Tuning an antibody against a bacterial HicB-like antitoxin

The target, a bacterial HicB-like antitoxin domain protein: MARKIVEKVLRYNAVFEPAEEGGFSVTVPKLPGLVTEGDTFEEALEMVKDAIEGYLLVLQEQKERIPDPDDKSITALVDVKFPNRKFATT

The starting antibody Fv: VH: EVQLLESGGGLVQPGGSLRLSCAASGFTVSEYRMSWVRQAPGKGLEWVSSISEGDGDTYYADSVKGRFTISRDNSKNTLYLQMNSLRAEDTAVYYCARRGSPDSPIRGPLLVWGQGTTVTVSS VL: QAVLTQPASLSASPGASASLTCTLRSGIFVVFLQIYWYQQKPGSPPQYLLRYYSDSKKQQGSGVPSRFSGSKDASANAGILLISGLQSEDEADYYCMIRQVSGRVFGGGTKLTVL

The two are predicted to dock like this:
């Protein structure tokens, strides 16, 4: 019976890595040790949401600090031109 | 109605080559993710290789990368495993397996398995 | 250390229950993963039994009797296959499996003997 956390939204970055056999493996950098998976992006998203909730509930139960959410962080792909320098052997 | 039948196993010397076939019936092989899983004598299961539905992207376990090639022939509805540079540790029963069901062809467990074909690598 | 560890064998009487464990290596946490279970009888290919993530996210394979069920023991970092009301036909090898970025990883298997 889900419940009380509905009133507060916590945001954490999740990293979806395509698995070699297909689907996704998902990690959450702020929550060390959390690794989950799904056969599709949609399933993997469902699984990581549940995993984050469970992880945070365990931290609360153990009276440990909940990591600060990623509300202010920005994740971006940065393009870098890298010259192909063929070395003169001399 | 849905069946997988492996063939092409046999005795081969180390360093040799062998091509396994997996004839599919009751479904179209290119619509499902297909896999090879092997089982050495008296040992457990080991995933070997998979080929994705549609575009046919291929995936390999580290133990076979560079030596094995998975492929399919859609006109024959058949999956293949080309095995080169065979080693004694490749000795196993090789199963082909289909992931998913018609409702979820790219999801879930390995649901349909063939009977397997035996590969023995021995000098 | 193996990624998944299963006891090599287990024996139980007809009508009793068997609890088959699948322990994950340190650094991989059972609570976050779907655990898949397969049955293999001698001379036959493996057959899918069920997968378990949580009581609200689980799936029984088609035609698999309800006496097969999955669970987890988080403190032991283990997936569990429970077989109740054991029948002689349940004598088989049982494999757990998880998915990783590198592919599907199977446990070494447990041979269940029904006395």
């Amino acid at each position: 019976m889900a419940r009380k956390i509905v009133e507060k939204v916590l945001r954490y970055n999740a990293v979806f890595e395509p698995a070699e056999e297909g689907g996704f493996s998902v990690t959450v950098p702020k929550l060390p040790g959390l690794v989950t998976e799904g056969d599709t992006f949609e399933e993997a998203l469902e699984m990581v949401k549940d995993a984050i909730e469970g992880y945070l509930l365990v931290l609360q139960e153990q009276k440990e600090r909940i990591p600060d959410p990623d509300d202010k962080s920005i994740t971006a792909l940065v393009d870098v031109k890298f010259p192909n320098r063929k070395f003169a052997t001399t | 109605e849905v069946q997988l039948l492996e063939s092409g196993g046999g005795l081969v010397q180390p360093g040799g080559s062998l091509r396994l076939s997996c004839a599919a019936s009751g479904f179209t092989v290119s619509e499902y993710r297909m896999s090879w899983v092997r089982q050495a004598p008296g040992k457990g299961l080991e995933w070997v290789s998979s080929i994705s539905e549609g575009d046919g992207d291929t995936y390999y376990a580290d133990s076979v990368k560079g030596r094995f090639t998975i492929s399919r022939d859609n006109s024959k509805n058949t999956l293949y495993l080309q095995m080169n540079s065979l080693r004694a540790e490749d000795t196993a029963v090789y199963y082909c397996a289909r992931r998913g069901s018609p409702d979820s062809p790219i999801r879930g467990p390995l649901l349909v398995w063939g009977q397997g074909t035996t590969v023995t690598v021995s000098s | 250390q193996a990624v998944l560890t299963q006891p090599a064998s287990l024996s139980a009487s007809p009508g009793a229950s068997a609890s088959l464990t699948c322990t994950l290596r340190s650094g991989i946490f059972v609570v976050f993963l779907q655990i898949y279970w397969y049955q293999q009888k001698p001379g036959s290919p493996p057959q899918y039994l069920l997968r378990y993530y949580s009581d609200s996210k689980k799936q029984q394979g088609s035609g698999v009797p309800s006496r097969f069920s999955g669970s987890k023991d988080a403190s032991a970092n283990a997936g569990i296959l429970l077989i109740s009301g054991l029948q002689s036909e349940d004598e088989a090898d049982y494999y757990c499996m998880i998915r990783q970025v590198s592919g599907r990883v199977f446990g070494g298997g447990t041979k269940l003997t029904v006395l």

The site is strongly acidic. Glu17, Glu20, Glu21, Glu37 and Asp39 lie on strands and loops, with Glu43, Glu46 and Asp50 on a helix. Leu34, Met47, Ala51 and Tyr55 offer hydrophobic surface.

Target residues carry no prefix, while H: and L: mark the antibody's heavy and light chains, each numbered sequentially. Every design is built on, and compared with, the best so far, called the template. All structures and binding outcomes here are computed, not measured.

1. How do H:Ile106 to Arg, L:Phe32 to Asn and L:Arg99 to Tyr affect recognition of the target? Result: Predicted recognition suffers badly. No reliable pose emerges, so only the template offers clues. There, L:Phe32 in CDR-L1 rests against Leu34, Ala51 and Tyr55, and L:Arg99 in CDR-L3 forms salt bridges with Glu37 and Asp39. Losing both ring and charge is plausibly costly.

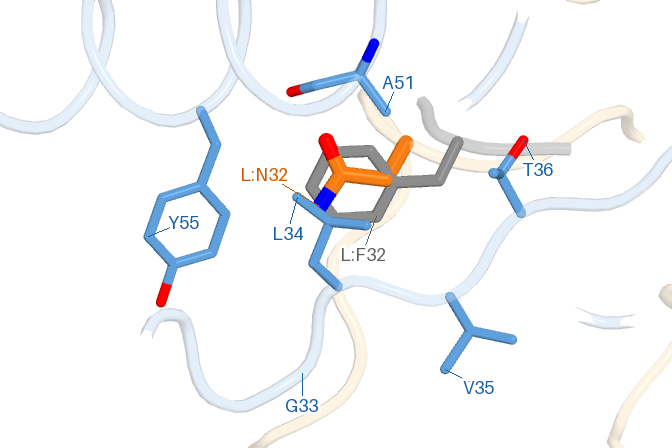
L:Phe32 to Asn near Leu34, Ala51 and Tyr55, with the old side chain gray, the new one orange and target residues blue. Dashes in these pictures mark polar contacts in a single prediction; the description keeps to bonds found in a majority of the models.

2. Do H:Ile106 to Lys and L:Phe32 to Trp improve affinity? Result: No, predicted affinity drops. In the template, H:Ile106 in CDR-H3 only grazes Asp39 and Thr40. Lysine adds charge there and tryptophan adds bulk at the hydrophobic patch, but without a trustworthy pose the cause stays open.

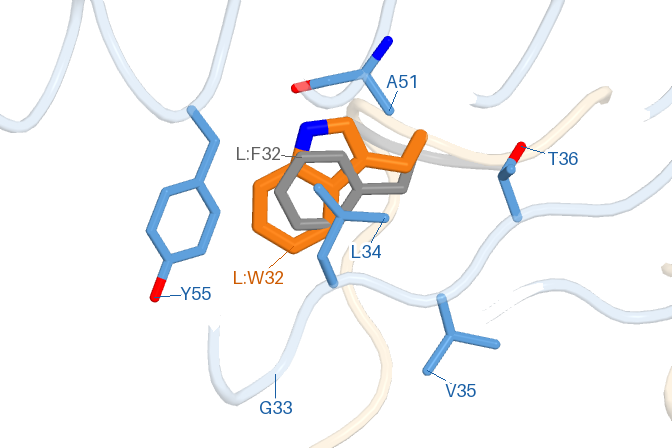
L:Phe32 to Trp beside Leu34, Thr36, Ala51 and Tyr55.

3. Is the design with L:Val101 to Thr and L:Arg104 to Glu a stronger binder? Result: No, it is predicted to be far weaker. Its placement is uncertain, but in the template's CDR-L3, valine contacts Glu17 and Ser25 while arginine pairs with Glu21. Reversing that charge probably turns attraction into repulsion, though the more polar threonine may contribute.

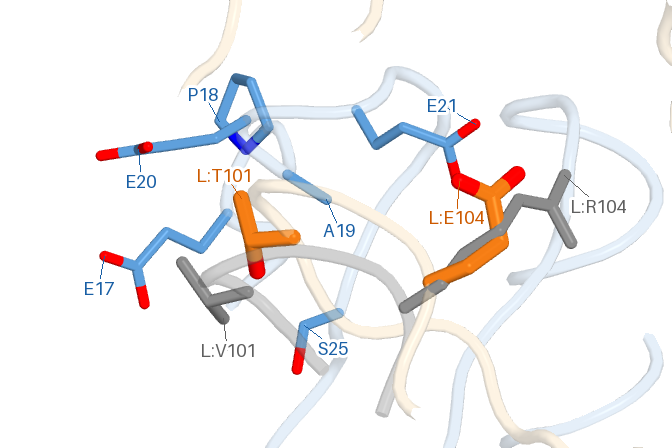
L:Val101 to Thr and L:Arg104 to Glu, overlaid on the template's pose near Glu17, Glu21 and Ser25.

4. Is binding better, worse or the same with H:Arg99 to Lys and L:Ser102 to Arg? Result: About the same, as modelled. Lysine in CDR-H3 keeps the salt bridge to Asp39 and drops the one to Glu21, suggesting that a shorter cation can serve. Either residue at L:102 merely brushes Glu20.

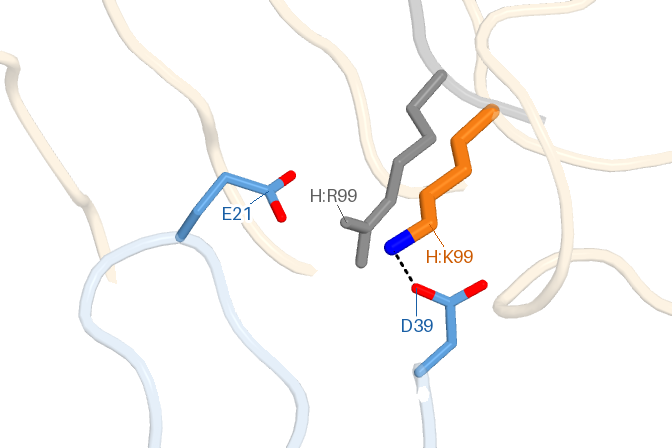
H:Arg99 to Lys with Glu21 and Asp39.

5. Do H:Ile106 to Phe and H:Gly108 to Pro cost any binding? Result: Yes, predicted binding falls. The template's glycine hydrogen-bonds to Asp39 through its backbone. Proline lacks an amide hydrogen and restricts the loop's shape, which could disturb this region, but there is no dependable pose to confirm that or to clear phenylalanine.

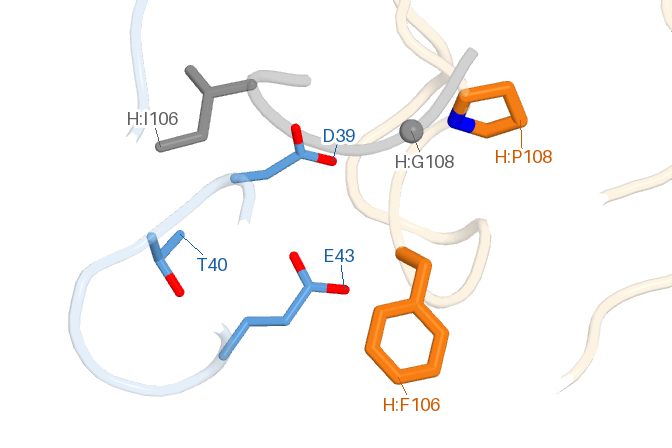
H:Ile106 to Phe and H:Gly108 to Pro, overlaid on the template's pose near Asp39, Thr40 and Glu43.

6. True or false: L:Leu33 to Tyr, L:Gln34 to Arg and L:Val101 to Arg change binding very little. Result: True, in the prediction. L:Arg34 replaces hydrogen bonds to Glu37 and Glu43 with salt bridges and also reaches Asp39. L:Arg101 pairs with Glu17, and the L:33 contact shifts from Thr36 to Val35. The cost of stripping water from these charges may cancel their attraction.

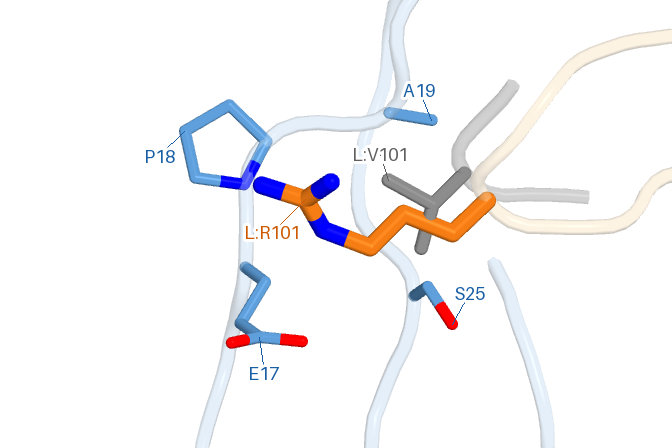
L:Val101 to Arg beside Glu17, Ala19 and Ser25.

7. What do L:Arg99 to Lys and L:Val101 to Ile do to recognition? Result: Predicted recognition improves, and this becomes the template. Lysine keeps the Asp39 salt bridge but gives up the Glu37 bridge and a hydrogen bond to the Gly22 backbone. Isoleucine retains valine's contacts with Glu17 and Ser25 and its backbone bond to Glu20, perhaps fitting more snugly. Elsewhere, H:Arg107 gains a salt bridge to Glu43.

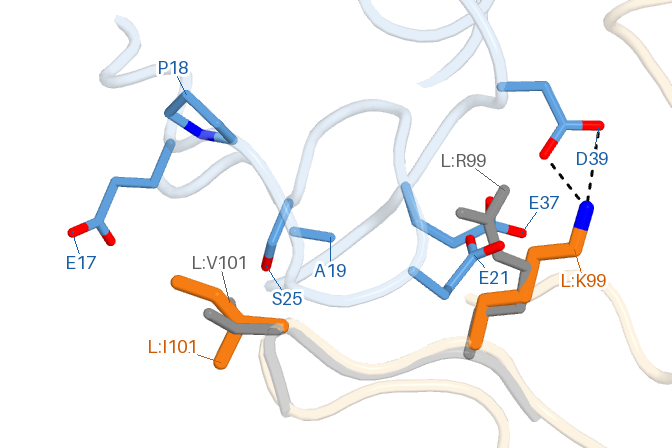
L:Val101 to Ile and L:Arg99 to Lys with Glu17, Ser25, Glu37 and Asp39.

8. Does affinity improve with H:Asp57 to Asn and L:Lys99 to Arg? Result: No, computed affinity drops. Arginine recovers its bonds to Gly22 and Glu37, while H:Arg107 loses its Glu43 bridge. Neither residue at H:57 in CDR-H2 makes lasting target contact, so the likeliest reading is that lysine suits L:99 better, despite arginine's extra bonds.

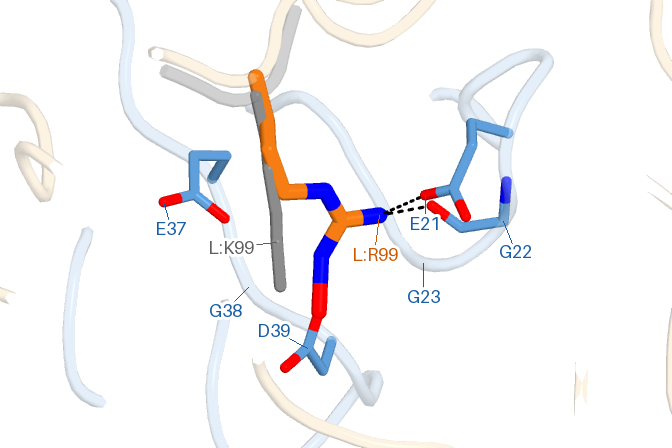
L:Lys99 to Arg among Gly22, Glu37 and Asp39.

9. Do H:Tyr59 to Phe, H:Arg99 to Trp and L:Tyr53 to Met make a stronger binder? Result: No, a weaker one is predicted. Tryptophan forfeits the salt bridges to Glu21 and Asp39, methionine in CDR-L2 loses the hydrogen bond to Asp50, and H:Phe59 touches Glu20 but no longer Glu21. Glu43 switches partners from H:Arg107 to L:Arg51. Removing polar groups that face acids probably hurts.

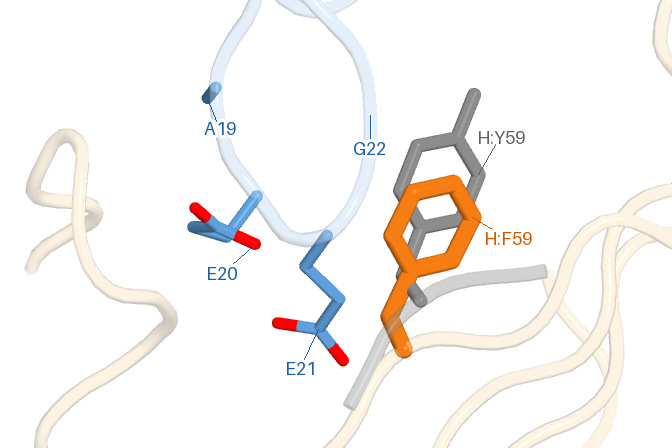
H:Tyr59 to Phe next to Glu20 and Glu21.

10. With L:Phe32 to His, L:Ile101 to Trp and L:Arg104 to Lys, is binding better, worse or the same? Result: Worse, by prediction. Histidine loses Tyr55, and tryptophan, perhaps too bulky, only skims the target, without the Glu20 backbone bond. L:Lys104 still pairs with Glu21, while L:Lys57 leaves Glu46 and replaces H:Arg107 at Glu43.

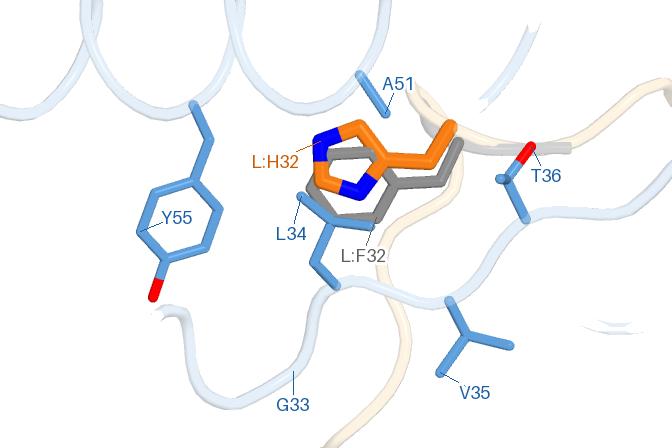
L:Phe32 to His near Leu34, Ala51 and Tyr55.

11. Is there any cost to H:Arg107 to Pro with L:Ser102 to Thr? Result: No, modelled binding holds, and the template stays. Proline gives up the Glu43 bridge and Thr40 contact and hardly reaches Asp39, while L:102 remains marginal. The contacts of H:Tyr59 with Glu21 and L:Lys57 with Glu46 also go. The Glu43 bridge thus looks dispensable, and unlikely to explain design 7 alone.

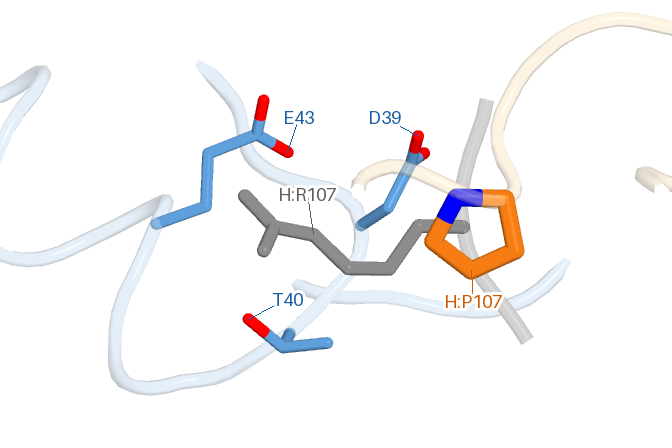
H:Arg107 to Pro beside Asp39, Thr40 and Glu43.

12. True or false: H:Arg107 to Phe, L:Phe32 to Trp and L:Ile101 to Leu leave binding nearly unchanged. Result: False, predicted binding deteriorates. The Glu43 bridge goes, but tryptophan and leucine keep the old contacts and add Gly33 and Ala19 respectively. The contacts do not readily explain the decline, although L:Trp32 also features in the unfavorable design 2.

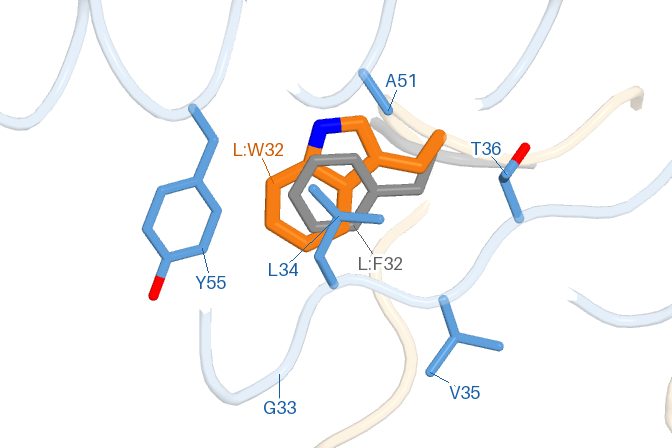
L:Phe32 to Trp with Gly33, Leu34, Ala51 and Tyr55.

13. How does recognition respond to H:Arg107 to Pro, L:Lys99 to Arg and L:Ile101 to Lys? Result: Modelled recognition suffers. L:Arg99 adds a salt bridge to Glu37 and L:Lys101 another to Glu17, while H:Arg99 loses its Glu21 bridge. Proline again drops Glu43, but design 11 tolerates that, so suspicion falls on the light-chain substitutions.

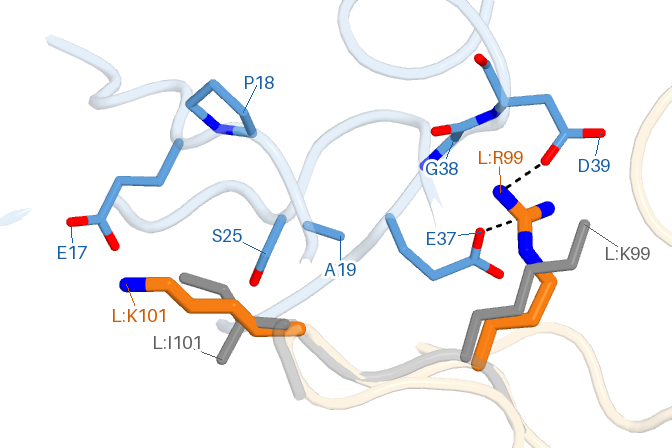
L:Ile101 to Lys and L:Lys99 to Arg with Glu17, Ser25, Glu37 and Asp39.

14. Do H:Arg33 to Ile and H:Leu110 to Phe raise affinity? Result: Yes, predicted affinity improves, and both join the template. H:33 in CDR-H1 loses its hydrogen bond to the Glu21 backbone, and neither new residue steadily touches the target. However, L:Lys99 gains a hydrogen bond to the Gly22 backbone and L:Arg104 a salt bridge to Asp39. Repacking within the antibody may position CDR-L3 better.

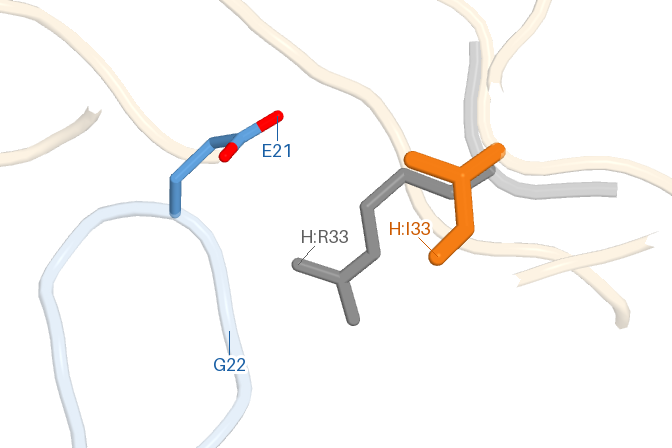
H:Arg33 to Ile near Glu21 and Gly22.

15. Is the design with H:Arg99 to Gln and L:Ile101 to Lys a stronger binder? Result: No, it is expected to be far weaker. Neutral glutamine loses arginine's salt bridges to Glu21 and Asp39 and its hydrogen bond to the Glu21 backbone. Lysine pairs with Glu17 but leaves Ser25. The missing H:99 charge is a likely cause, consistent with designs 4 and 9, though lysine may share responsibility.

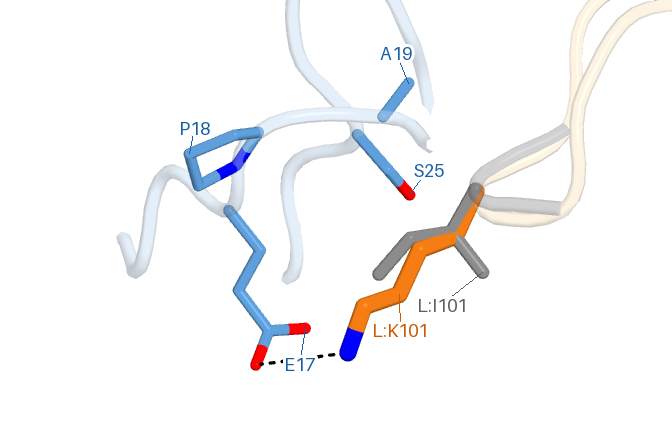
L:Ile101 to Lys beside Glu17 and Ser25.

16. Is binding better, worse or the same with H:Ser101 to Pro, H:Ile106 to Glu and H:Pro109 to Ala? Result: Better, as computed, and all three are kept. None of these CDR-H3 positions holds a target contact before or after, and H:Gly108 loses its backbone bond to Asp39. The contacts do not explain the gain, though relocating a proline might favor a more suitable loop shape.

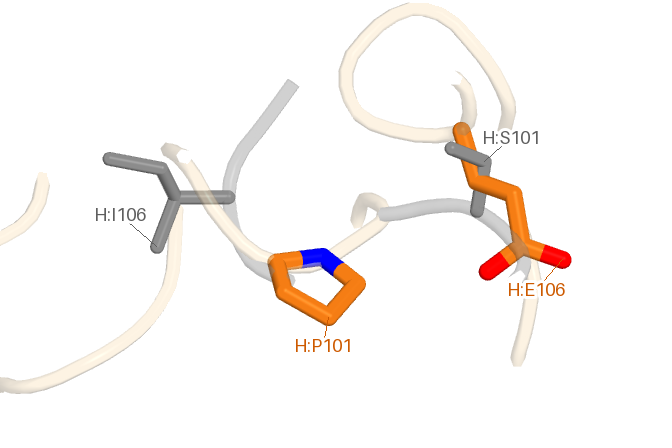
H:Ile106 to Glu and H:Ser101 to Pro, with the old binder overlaid on the new pose and no target residue close enough to draw.

Design 16 is the best overall, with predicted binding far better than the start. It carries L:Lys99 and L:Ile101 from design 7, H:Ile33 and H:Phe110 from design 14, and its own H:Pro101, H:Glu106 and H:Ala109.

Its sequence: VH: EVQLLESGGGLVQPGGSLRLSCAASGFTVSEYIMSWVRQAPGKGLEWVSSISEGDGDTYYADSVKGRFTISRDNSKNTLYLQMNSLRAEDTAVYYCARRGPPDSPERGAFLVWGQGTTVTVSS VL: QAVLTQPASLSASPGASASLTCTLRSGIFVVFLQIYWYQQKPGSPPQYLLRYYSDSKKQQGSGVPSRFSGSKDASANAGILLISGLQSEDEADYYCMIKQISGRVFGGGTKLTVL

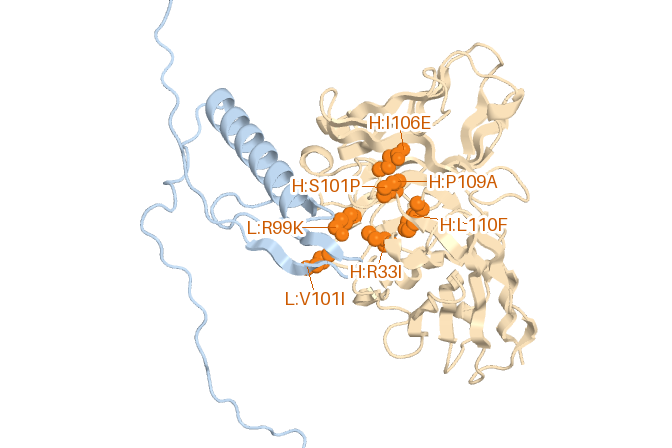
The final complex, with the target pale blue, the antibody pale orange and side chains that differ from the start as orange spheres.

What does this target want? The predictions favor well-placed positive charges around Glu21 and Asp39: arginine or lysine at H:99, lysine over arginine at L:99, and arginine at L:104. They favor phenylalanine at L:32 against Leu34 and Ala51, and isoleucine at L:101 against Glu17 and Ser25, with its backbone bonded to Glu20. H:Tyr59 beside Glu20 and Glu21, L:Gln34 bonded to Glu37 and Glu43, and L:Tyr53 bonded to Asp50 support this core. Residues outside the contact surface, especially in CDR-H3, are also worth varying.

The predictions disfavor neutral residues at H:99, an acid at L:104, proline at H:108, and replacing L:Phe32 with Asn, His or Trp. Extra salt bridges bring no dependable gain, even on this acidic surface. Because every design combines substitutions, each of these preferences remains an inference.